# A nanobody against a DUF7674 domain-containing protein

A phenylalanine stands out from a helix of the target, a bacterial DUF7674 domain-containing protein, with charged and nonpolar side chains around its ring. The binder is a nanobody of 119 residues whose three loops, CDR1, CDR2 and CDR3, reach across this helical face.

Target sequence: MNSKKLNMMLIENFPNLIDKYNEEVEWQEGDDTGSHTVYGDVLAPYLIECIVQNNESEVIKILKFIERILELNIKYSDEVIAFSILERIEYEYRNSILLNSNYGELSKKVIEEIRKFNSQ

Starting binder: QVQLVESGGGLVQAGGSLRLSCGASGTDFTLSQMGWYRQASGKQRELVASISTEGSARYADSVKGRFTISRDNAKNTVYLQMNSLKPEDTAVYYCKAADLDGLTITAYWGQGTQVTVSS

Predicted starting complex, target first:
């Protein structure tokens, strides 16, 4: 798994993000831009927007997509999900019933790990 | 044994700058996700900035444009350049190193360095 493949998975599943994606990558390495940047600057803000707007169906779609990435069991994409999406989301939306009711099983494991190290 | 030591904190006037450093020993830093967190008195520890093993940086909205995280793998050191400091940036700043193995996160924390921004 490289950044280009992971970036293409995002756009294939969320083609409505293509304009924001192009804005993010054009000044950088294009499709080879690191996925920590792409997911952190494109997908994570979109997820937050959907949470704020209470767009339940889109939040569920995004969380299922995240779970499918974790199911690949690939270190690079797991790190992108954990550190560029879930770490921020857990800090800002820890008490969201919408999120906590809809995380997949693998996503719940990552969230619990993040909570554990934040509690020291 | 992994150890992280922060330095560079202190008292500074609003609008000023500080540079925090975090030196590591006992681990291969090139393989670790690095970050800076802060904790104000009576509040939860919050993420300030993180930098991936590939050098991709992320910032909390409250510091974006003012703070810059960087890493020097040859020195096993991560930095936080803090510009345009505000009183609300006052906190203890902690360095973190994290590794992901499967879905298990192993994290190490420094002891923290106090940053105080006076108005």
């Amino acid at each position: 798994m490289n950044s280009k493949k992971l970036n293409m998975m995002l756009i294939e599943n969320f083609p409505n993000l293509i304009d924001k994606y192009n804005e993010e990558v054009e000044w950088q390495e294009g499709d080879d831009t690191g996925s920590h940047t792409v997911y952190g600057d494109v997908l994570a803000p979109y997820l937050i927007e959907c949470i704020v707007q209470n767009n339940e169906s889109e939040v569920i779609k995004i969380l299922k997509f995240i779970e499918r990435i974790l199911e690949l069991n690939i270190k690079y994409s797991d790190e992108v999900i954990a550190f560029s999406i879930l770490e921020r989301i857990e800090y800002e939306y820890r008490n969201s019933i919408l999120l906590n009711s809809n995380y997949g099983e693998l996503s719940k494991k990552v969230i619990e790990e993040i909570r554990k190290f934040n509690s020291q | 044994q992994v150890q992280l030591v922060e330095s560079g904190g202190g008292l500074v006037q609003a609008g000023g700058s500080l540079r925090l450093s975090c030196g590591a020993s006992g681990t291969d830093f090139t393989l670790s996700q690095m970050g800076w967190y802060r904790q104000a008195s009576g509040k939860q520890r919050e993420l300030v900035a993180s930098i991936s093993t590939e050098g991709s940086a992320r910032y909390a909205d409250s510091v974006k444009g003012r703070f810059t995280i960087s890493r020097d793998n040859a020195k096993n050191t991560v930095y936080l350049q803090m510009n345009s400091l505000k009183p609300e940036d006052t906190a203890v700043y902690y360095c973190k190193a994290a590794d992901l193995d499967g879905l298990t996160i192993t994290a190490y924390w420094g002891q923290g360095t106090q940053v105080t921004v006076s108005s």

All structures and binding outcomes here are computed, not measured. Numbering is sequential along each chain and follows no antibody scheme.

The phenylalanine is target F83, and binder Q33, A98, L100 and I105 gather around it. The starting design is the first running best, and each mutant is made from and compared with the running best.

## The CDR3 loop

What does L100Q+G102P+L103M+A107T do to the binder's recognition of the target?

Result: Predicted recognition suffers greatly. In the running best, binder L100 rests on target D78, E79 and F83, and binder L103 on target L106, K109 and V110. Binder G102 grazes target D78, and binder A107 meets target F117. The mutant cannot be placed reliably. Lost leucine packing or a loop stiffened by proline could be responsible, but no substitution is isolated.

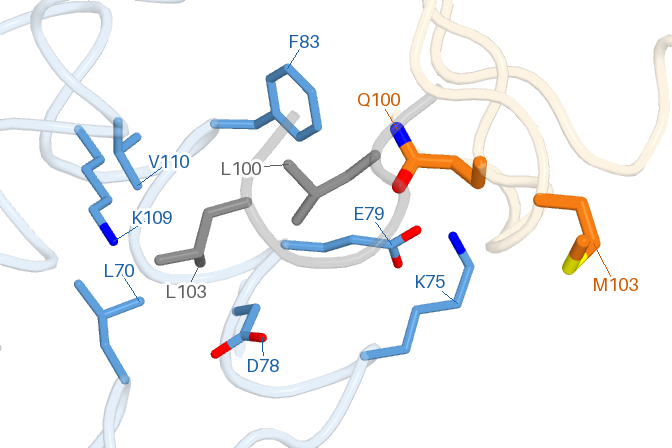
L103M and L100Q laid onto the earlier pose near target E79, F83 and V110, with old side chains gray, new ones orange and target residues blue. In every panel, a dashed line is a polar contact in that particular model; only those that persist from model to model count as bonds in the text.

Would I105N hurt how the binder sticks to the target?

Result: Yes, it is predicted to hurt badly. Binder I105 lies among target F83, E113, I114 and F117, and its backbone hydrogen-bonds to E113. With asparagine, no dependable binding arrangement emerges. A polar amide probably pays to shed its water here and finds little compensation among the rings and aliphatic groups.

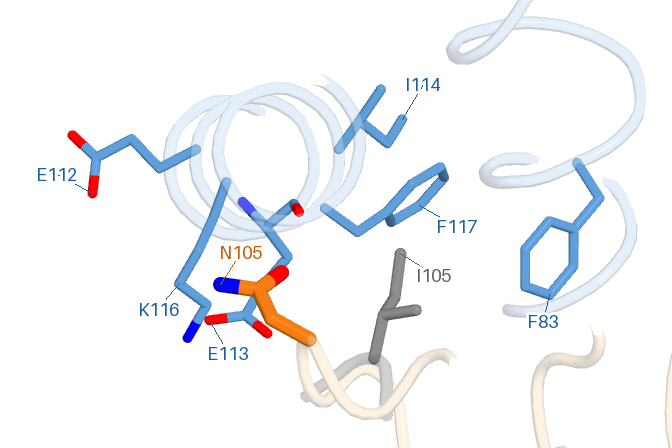
I105N laid onto the earlier pose, beside target F83, E113, I114 and F117.

Is I105L a gain, a loss or neutral for binding?

Result: Neutral, by prediction, so isoleucine stays. Leucine keeps the contacts with target F83, E113 and F117 and the backbone hydrogen bond, though it loses target I114. Elsewhere, binder E54 gains contacts with target G34 and H36, and binder D99 forms a salt bridge with target K75. Nonpolar character seems to matter more at position 105 than exact branching.

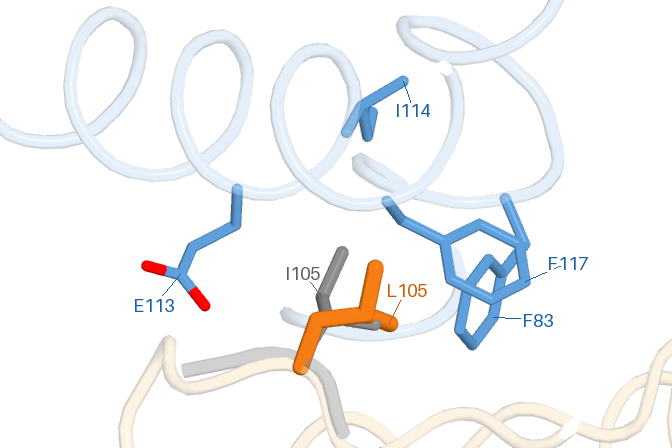
I105L among target F83, E113, I114 and F117.

## The base and tip of CDR3

Is A98Q expected to increase affinity for the target?

Result: No; a large decrease is expected. Binder A98 sits against target F83. The glutamine mutant shifts its pose, and the new side chain only brushes target E71 and L72. Binder E54 loses its packing against target H36, and binder K96 and W109 lose theirs against target F117. The shift probably accounts for the loss, but the contacts do not explain why it happens in this background.

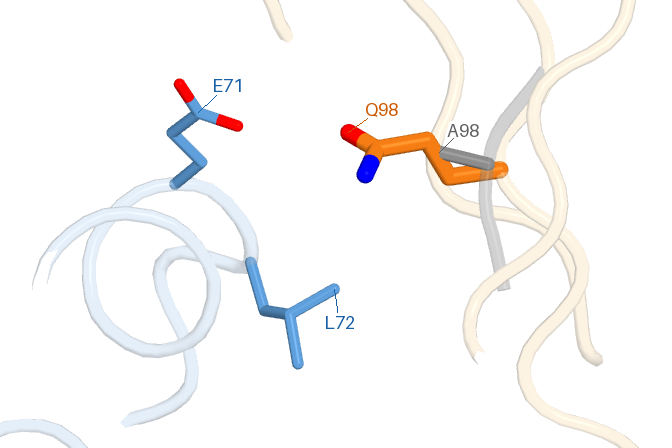
A98Q near target E71 and L72, with the old binder laid onto the new pose.

Could you say whether A98D is likely to hurt the interaction?

Result: Yes, it likely hurts the modelled interaction. The binder takes a different pose, and aspartate finds no lasting partner where alanine had target F83. A negative charge is plausibly a poor neighbour for that ring.

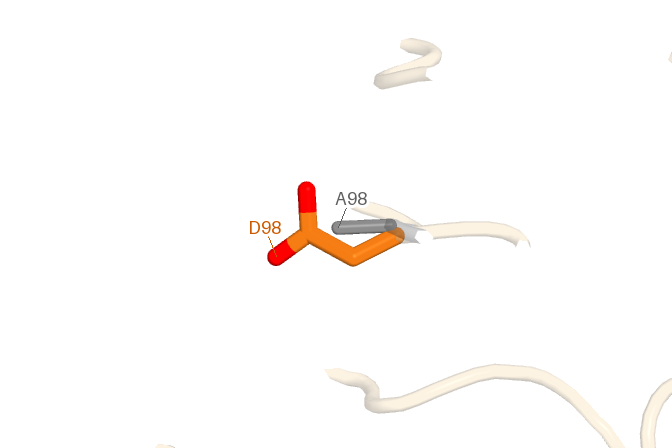
A98D, with the old binder laid onto the new pose and no target residue close enough to draw.

How does L103S affect recognition of the target?

Result: Predicted recognition suffers. Binder L103 reaches target L106, K109 and V110, whereas serine reaches only K109. It adds a hydrogen bond to that lysine, which apparently does not repay the loss of nonpolar contact.

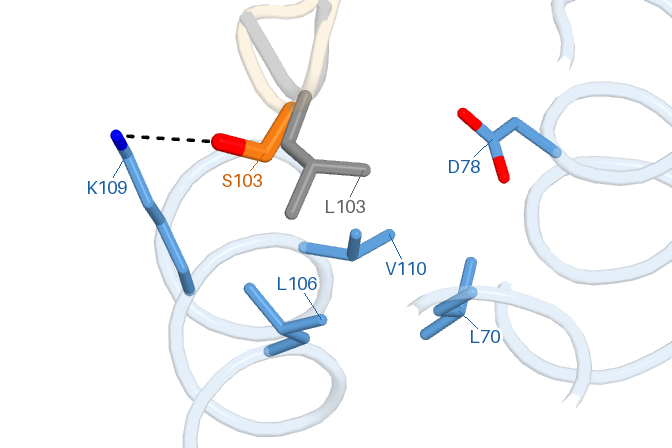
L103S beside target L106, K109 and V110.

Would A107V weaken the binder's hold on the target?

Result: No, it is predicted to help, and this mutant becomes the running best. Both alanine and valine touch target F117, and the larger valine may cover the ring more fully. Changes elsewhere could also contribute: binder S32 now hydrogen-bonds to target E79 and lies against E79 and F83. Meanwhile, binder Y37 loses its hydrogen bond to target E87, and binder W109 its packing against target F117.

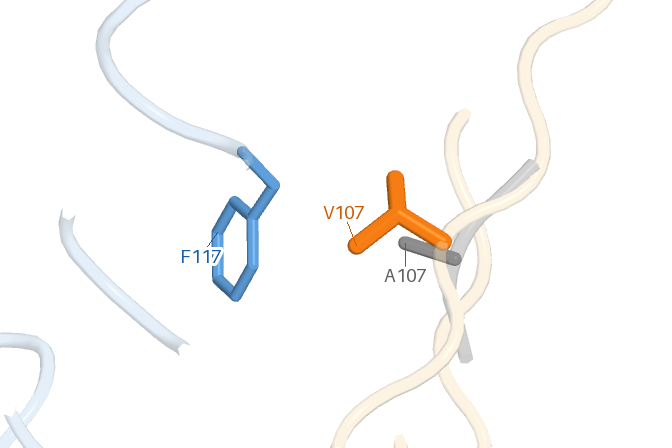
A107V beside target F117.

## CDR1 and CDR2 alongside CDR3

Does Q33I+K96F+T104K+I105Y count as a gain, a loss or neutral?

Result: A large predicted loss. Binder K96 gives up its salt bridge with target E87 and its contact with target F117, and phenylalanine finds no stable replacement. Binder I33 keeps target F83 but cannot make glutamine's hydrogen bond to E87. Binder Y105 does hydrogen-bond to E87, and binder K104 leans on target E113. The missing charge pair is one plausible cause, though it is not tested alone.

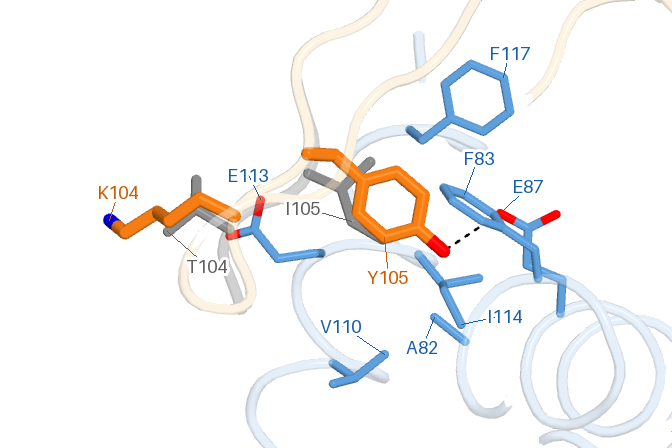
I105Y and T104K with target F83, E87, E113 and I114.

Should Q33V+E54L+A98F+D99P be expected to raise affinity?

Result: No; a steep fall is expected. In the running best, binder E54 in CDR2 hydrogen-bonds to target Y76 and the backbone of target S35 and H36, while binder D99 pairs with target K75. Leucine and proline side chains can do neither job, and both lose steady contact. In the changed pose, binder V33 and F98 sit against target L72 instead of F83, with F98 also meeting target R68.

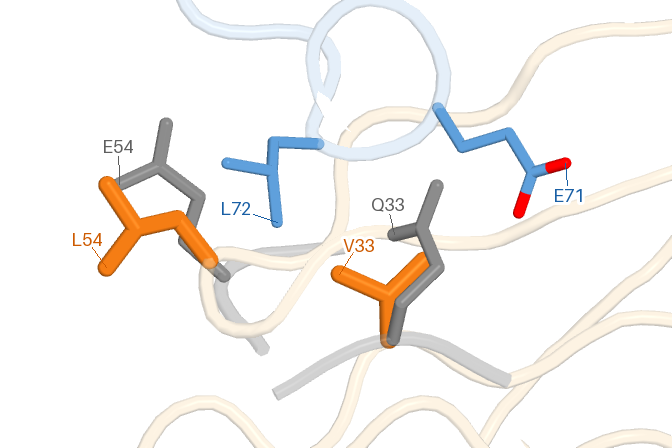
E54L and Q33V with target E71 and L72, the old binder laid onto the new pose.

Is L100V likely to hurt the interaction with the target?

Result: Yes, the computed interaction is weaker. Valine at this CDR3 position preserves the backbone hydrogen bond to target K75 and still meets target E79 and F83, but it loses target D78. Leucine's extra reach appears useful.

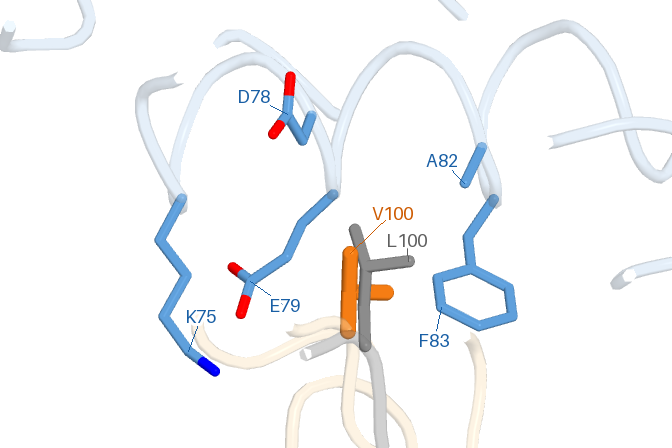
L100V beside target K75, D78, E79 and F83.

What is the effect of S52K+E54A+D99E+I105E on recognition?

Result: Predicted recognition suffers severely, and the mutant has no trustworthy placement. Lysine adds bulk where binder S52 meets target H36, alanine removes the hydrogen-bonding group of binder E54, and D99E lengthens the partner of target K75. I105E puts a charge beside target F83. Given I105N, that last substitution is a reasonable suspect, but the others may share the blame.

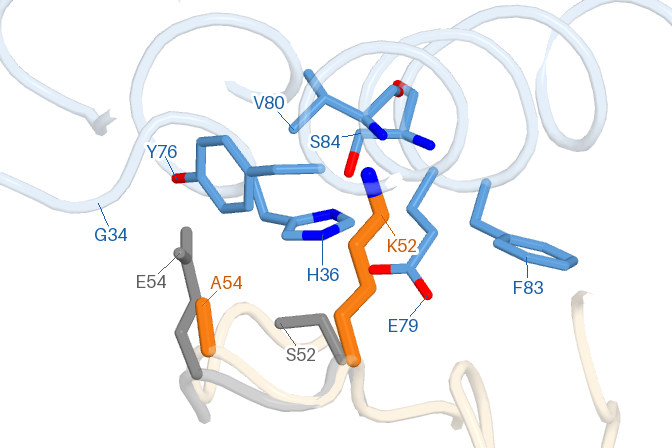
E54A and S52K laid onto the earlier pose, near target G34, H36 and Y76.

Would S32F+R58Q+A98Y+G102Y make the binder stick less well?

Result: Yes, it is predicted to stick far less well. Binder F32 loses serine's contacts with target E79 and F83. Binder Q58 removes a positive charge near target R88 but makes only glancing contacts, as does binder Y102. Target E87 gains hydrogen bonds from binder Y98 and Y37 and loses the one from binder Q33. The CDR1 losses may outweigh the gains, although the effects cannot be separated.

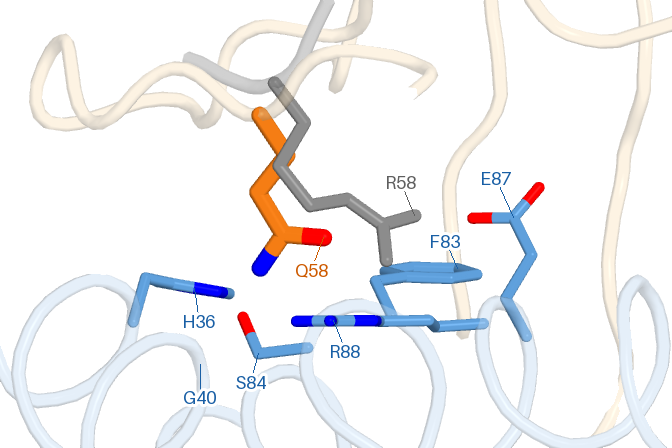
R58Q near target H36, G40, S84 and R88.

Which label fits L100H+G102K+L103K+I105R: gain, loss or neutral?

Result: Loss, and the predicted drop is large. Binder L100 and I105 normally flank target F83, and binder L103 covers target L106 and V110. All become polar or charged, while binder G102, near target D78, becomes lysine. No reliable complex is predicted. Nearby target acids such as D78 and E113 apparently cannot make a positive loop a substitute for a nonpolar one.

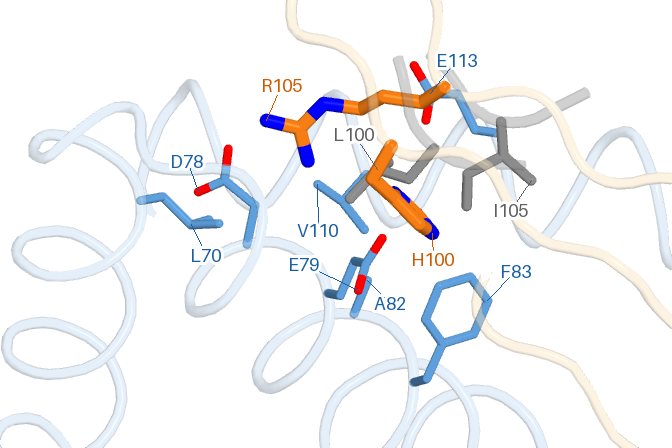
I105R and L100H with target D78, E79, F83 and E113.

Is higher affinity expected from Q33W+E54L+K96N+I105S?

Result: No; much lower affinity is expected, and the binder's position becomes uncertain. The substitutions remove binder E54's polar contacts around target H36 and binder K96's salt bridge to target E87. Beside target F83, binder Q33 grows into tryptophan and binder I105 shrinks to polar serine. Any of these could contribute.

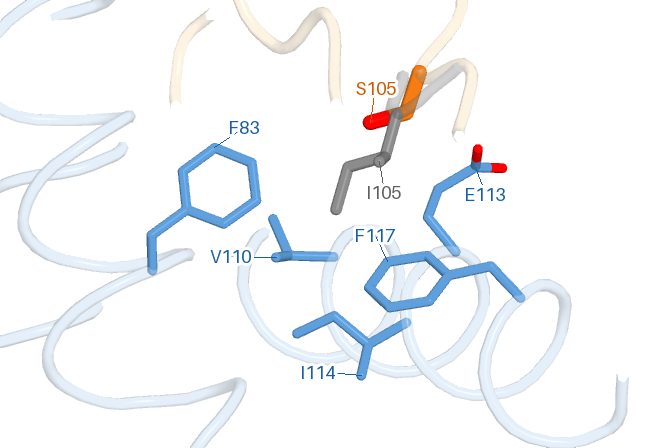
I105S laid onto the earlier pose, near target F83, I114 and F117.

## Around target E113, H36 and K75

Could you say whether T104I is likely to harm the interaction?

Result: No, the predicted interaction stays about the same, and threonine is kept. Binder T104 in CDR3 only skims target E113. Isoleucine makes fuller contact with it, but binder L103 loses target K109, so the changes may cancel.

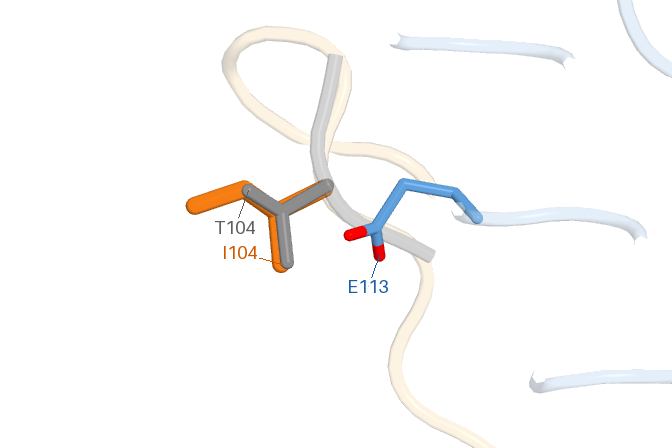
T104I beside target E113.

How does E54D+S56A+A98Q+I105L change recognition of the target?

Result: Predicted recognition improves, and these substitutions join A107V in the running best. In CDR2, the shorter D54 no longer lies against target Y76 but keeps the hydrogen bonds to it and to the backbone of target S35 and H36. Binder A56 stays against target H36 while giving up target T37. In CDR3, L105 reaches target I114 and F117 as well as F83 and E113, which I105 touches in this background. Binder Q33 loses its hydrogen bond to target E87, and binder K96 its contact with target F117.

Binder Q98 now rests on target F83. In the starting design, A98Q alone is strongly unfavorable and I105L is neutral, so their effects may depend on the surrounding sequence. No single substitution can take the credit.

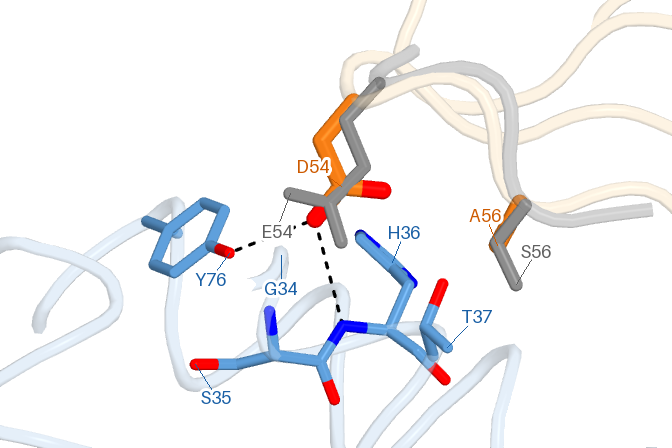
E54D and S56A with target G34, S35, H36, T37 and Y76.

Would S32Y+S52K+R58N+D101Y hurt the binder's grip?

Result: Yes, it is predicted to hurt greatly, and no convincing pose is found. Binder S32 fits against target E79 and F83, and binder S52 against target H36, so large replacements may crowd these spots. Binder R58 lies near the like charge of target R88, and binder D101 only brushes target K75. Their share in the loss is unknown.

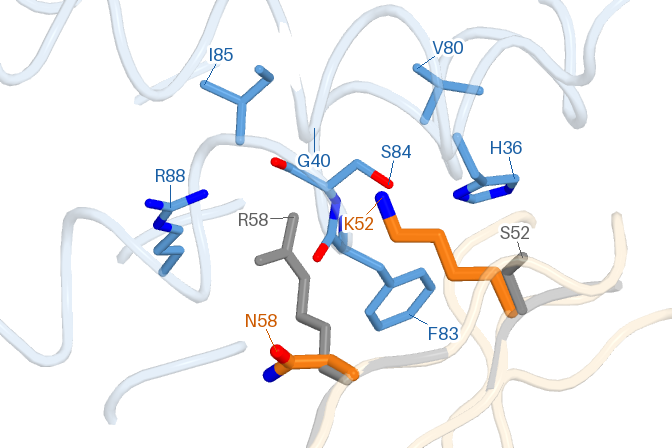
R58N and S52K laid onto the earlier pose, near target H36, F83 and R88.

For binding, is Q33V+D99L+D101L+T104I a gain, a loss or neutral?

Result: A large computed loss. Binder V33 still meets target F83, and binder I104 grazes target E113. Binder L99 cannot keep the salt bridge to target K75, and binder S32 loses target E79 and F83. New contacts from binder L31 and L101 to target K75, and from binder T53 to target E79, seem not to compensate. That lysine may prefer an acidic partner, though D99L is not isolated.

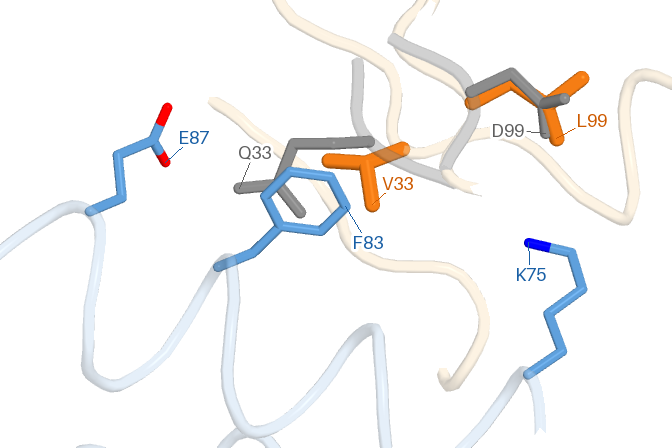
Q33V and D99L with target K75, F83 and E87.

## The whole interface

The best design overall is E54D+S56A+A98Q+I105L+A107V. It is predicted to bind better than the start, and its interface is modelled with confidence.

Final binder: QVQLVESGGGLVQAGGSLRLSCGASGTDFTLSQMGWYRQASGKQRELVASISTDGAARYADSVKGRFTISRDNAKNTVYLQMNSLKPEDTAVYYCKAQDLDGLTLTVYWGQGTQVTVSS

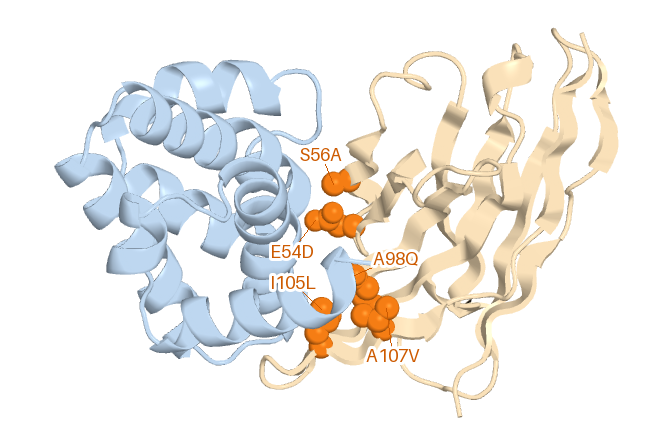
The final complex, with the target pale blue, the binder pale orange and side chains that differ from the start as orange spheres.

The predictions favor a binder that lays nonpolar CDR3 side chains across target F83 and the helix running from target L106 to F117. Single substitutions give the clearest evidence: leucine over valine at binder position 100, leucine over serine at 103, isoleucine or leucine at 105, and valine over alanine at 107. Position 104 accepts either threonine or isoleucine.

Around this core, the predictions favor polar partners, although the evidence comes from combined substitutions. These include serine at binder position 32 for target E79, an acid at binder position 54 for target Y76 and the backbone of target S35 and H36, and aspartate at binder position 99 for target K75. Small side chains at binder positions 52 and 56 fit against target H36.

They disfavor polar or charged residues at binder position 105, aspartate at 98, and combinations that put bulk at 32 or 52 or strip the acid from 54 or 99. Glutamine at 98 fares badly alone yet belongs to the best design, so it needs to be judged in the sequence that will carry it.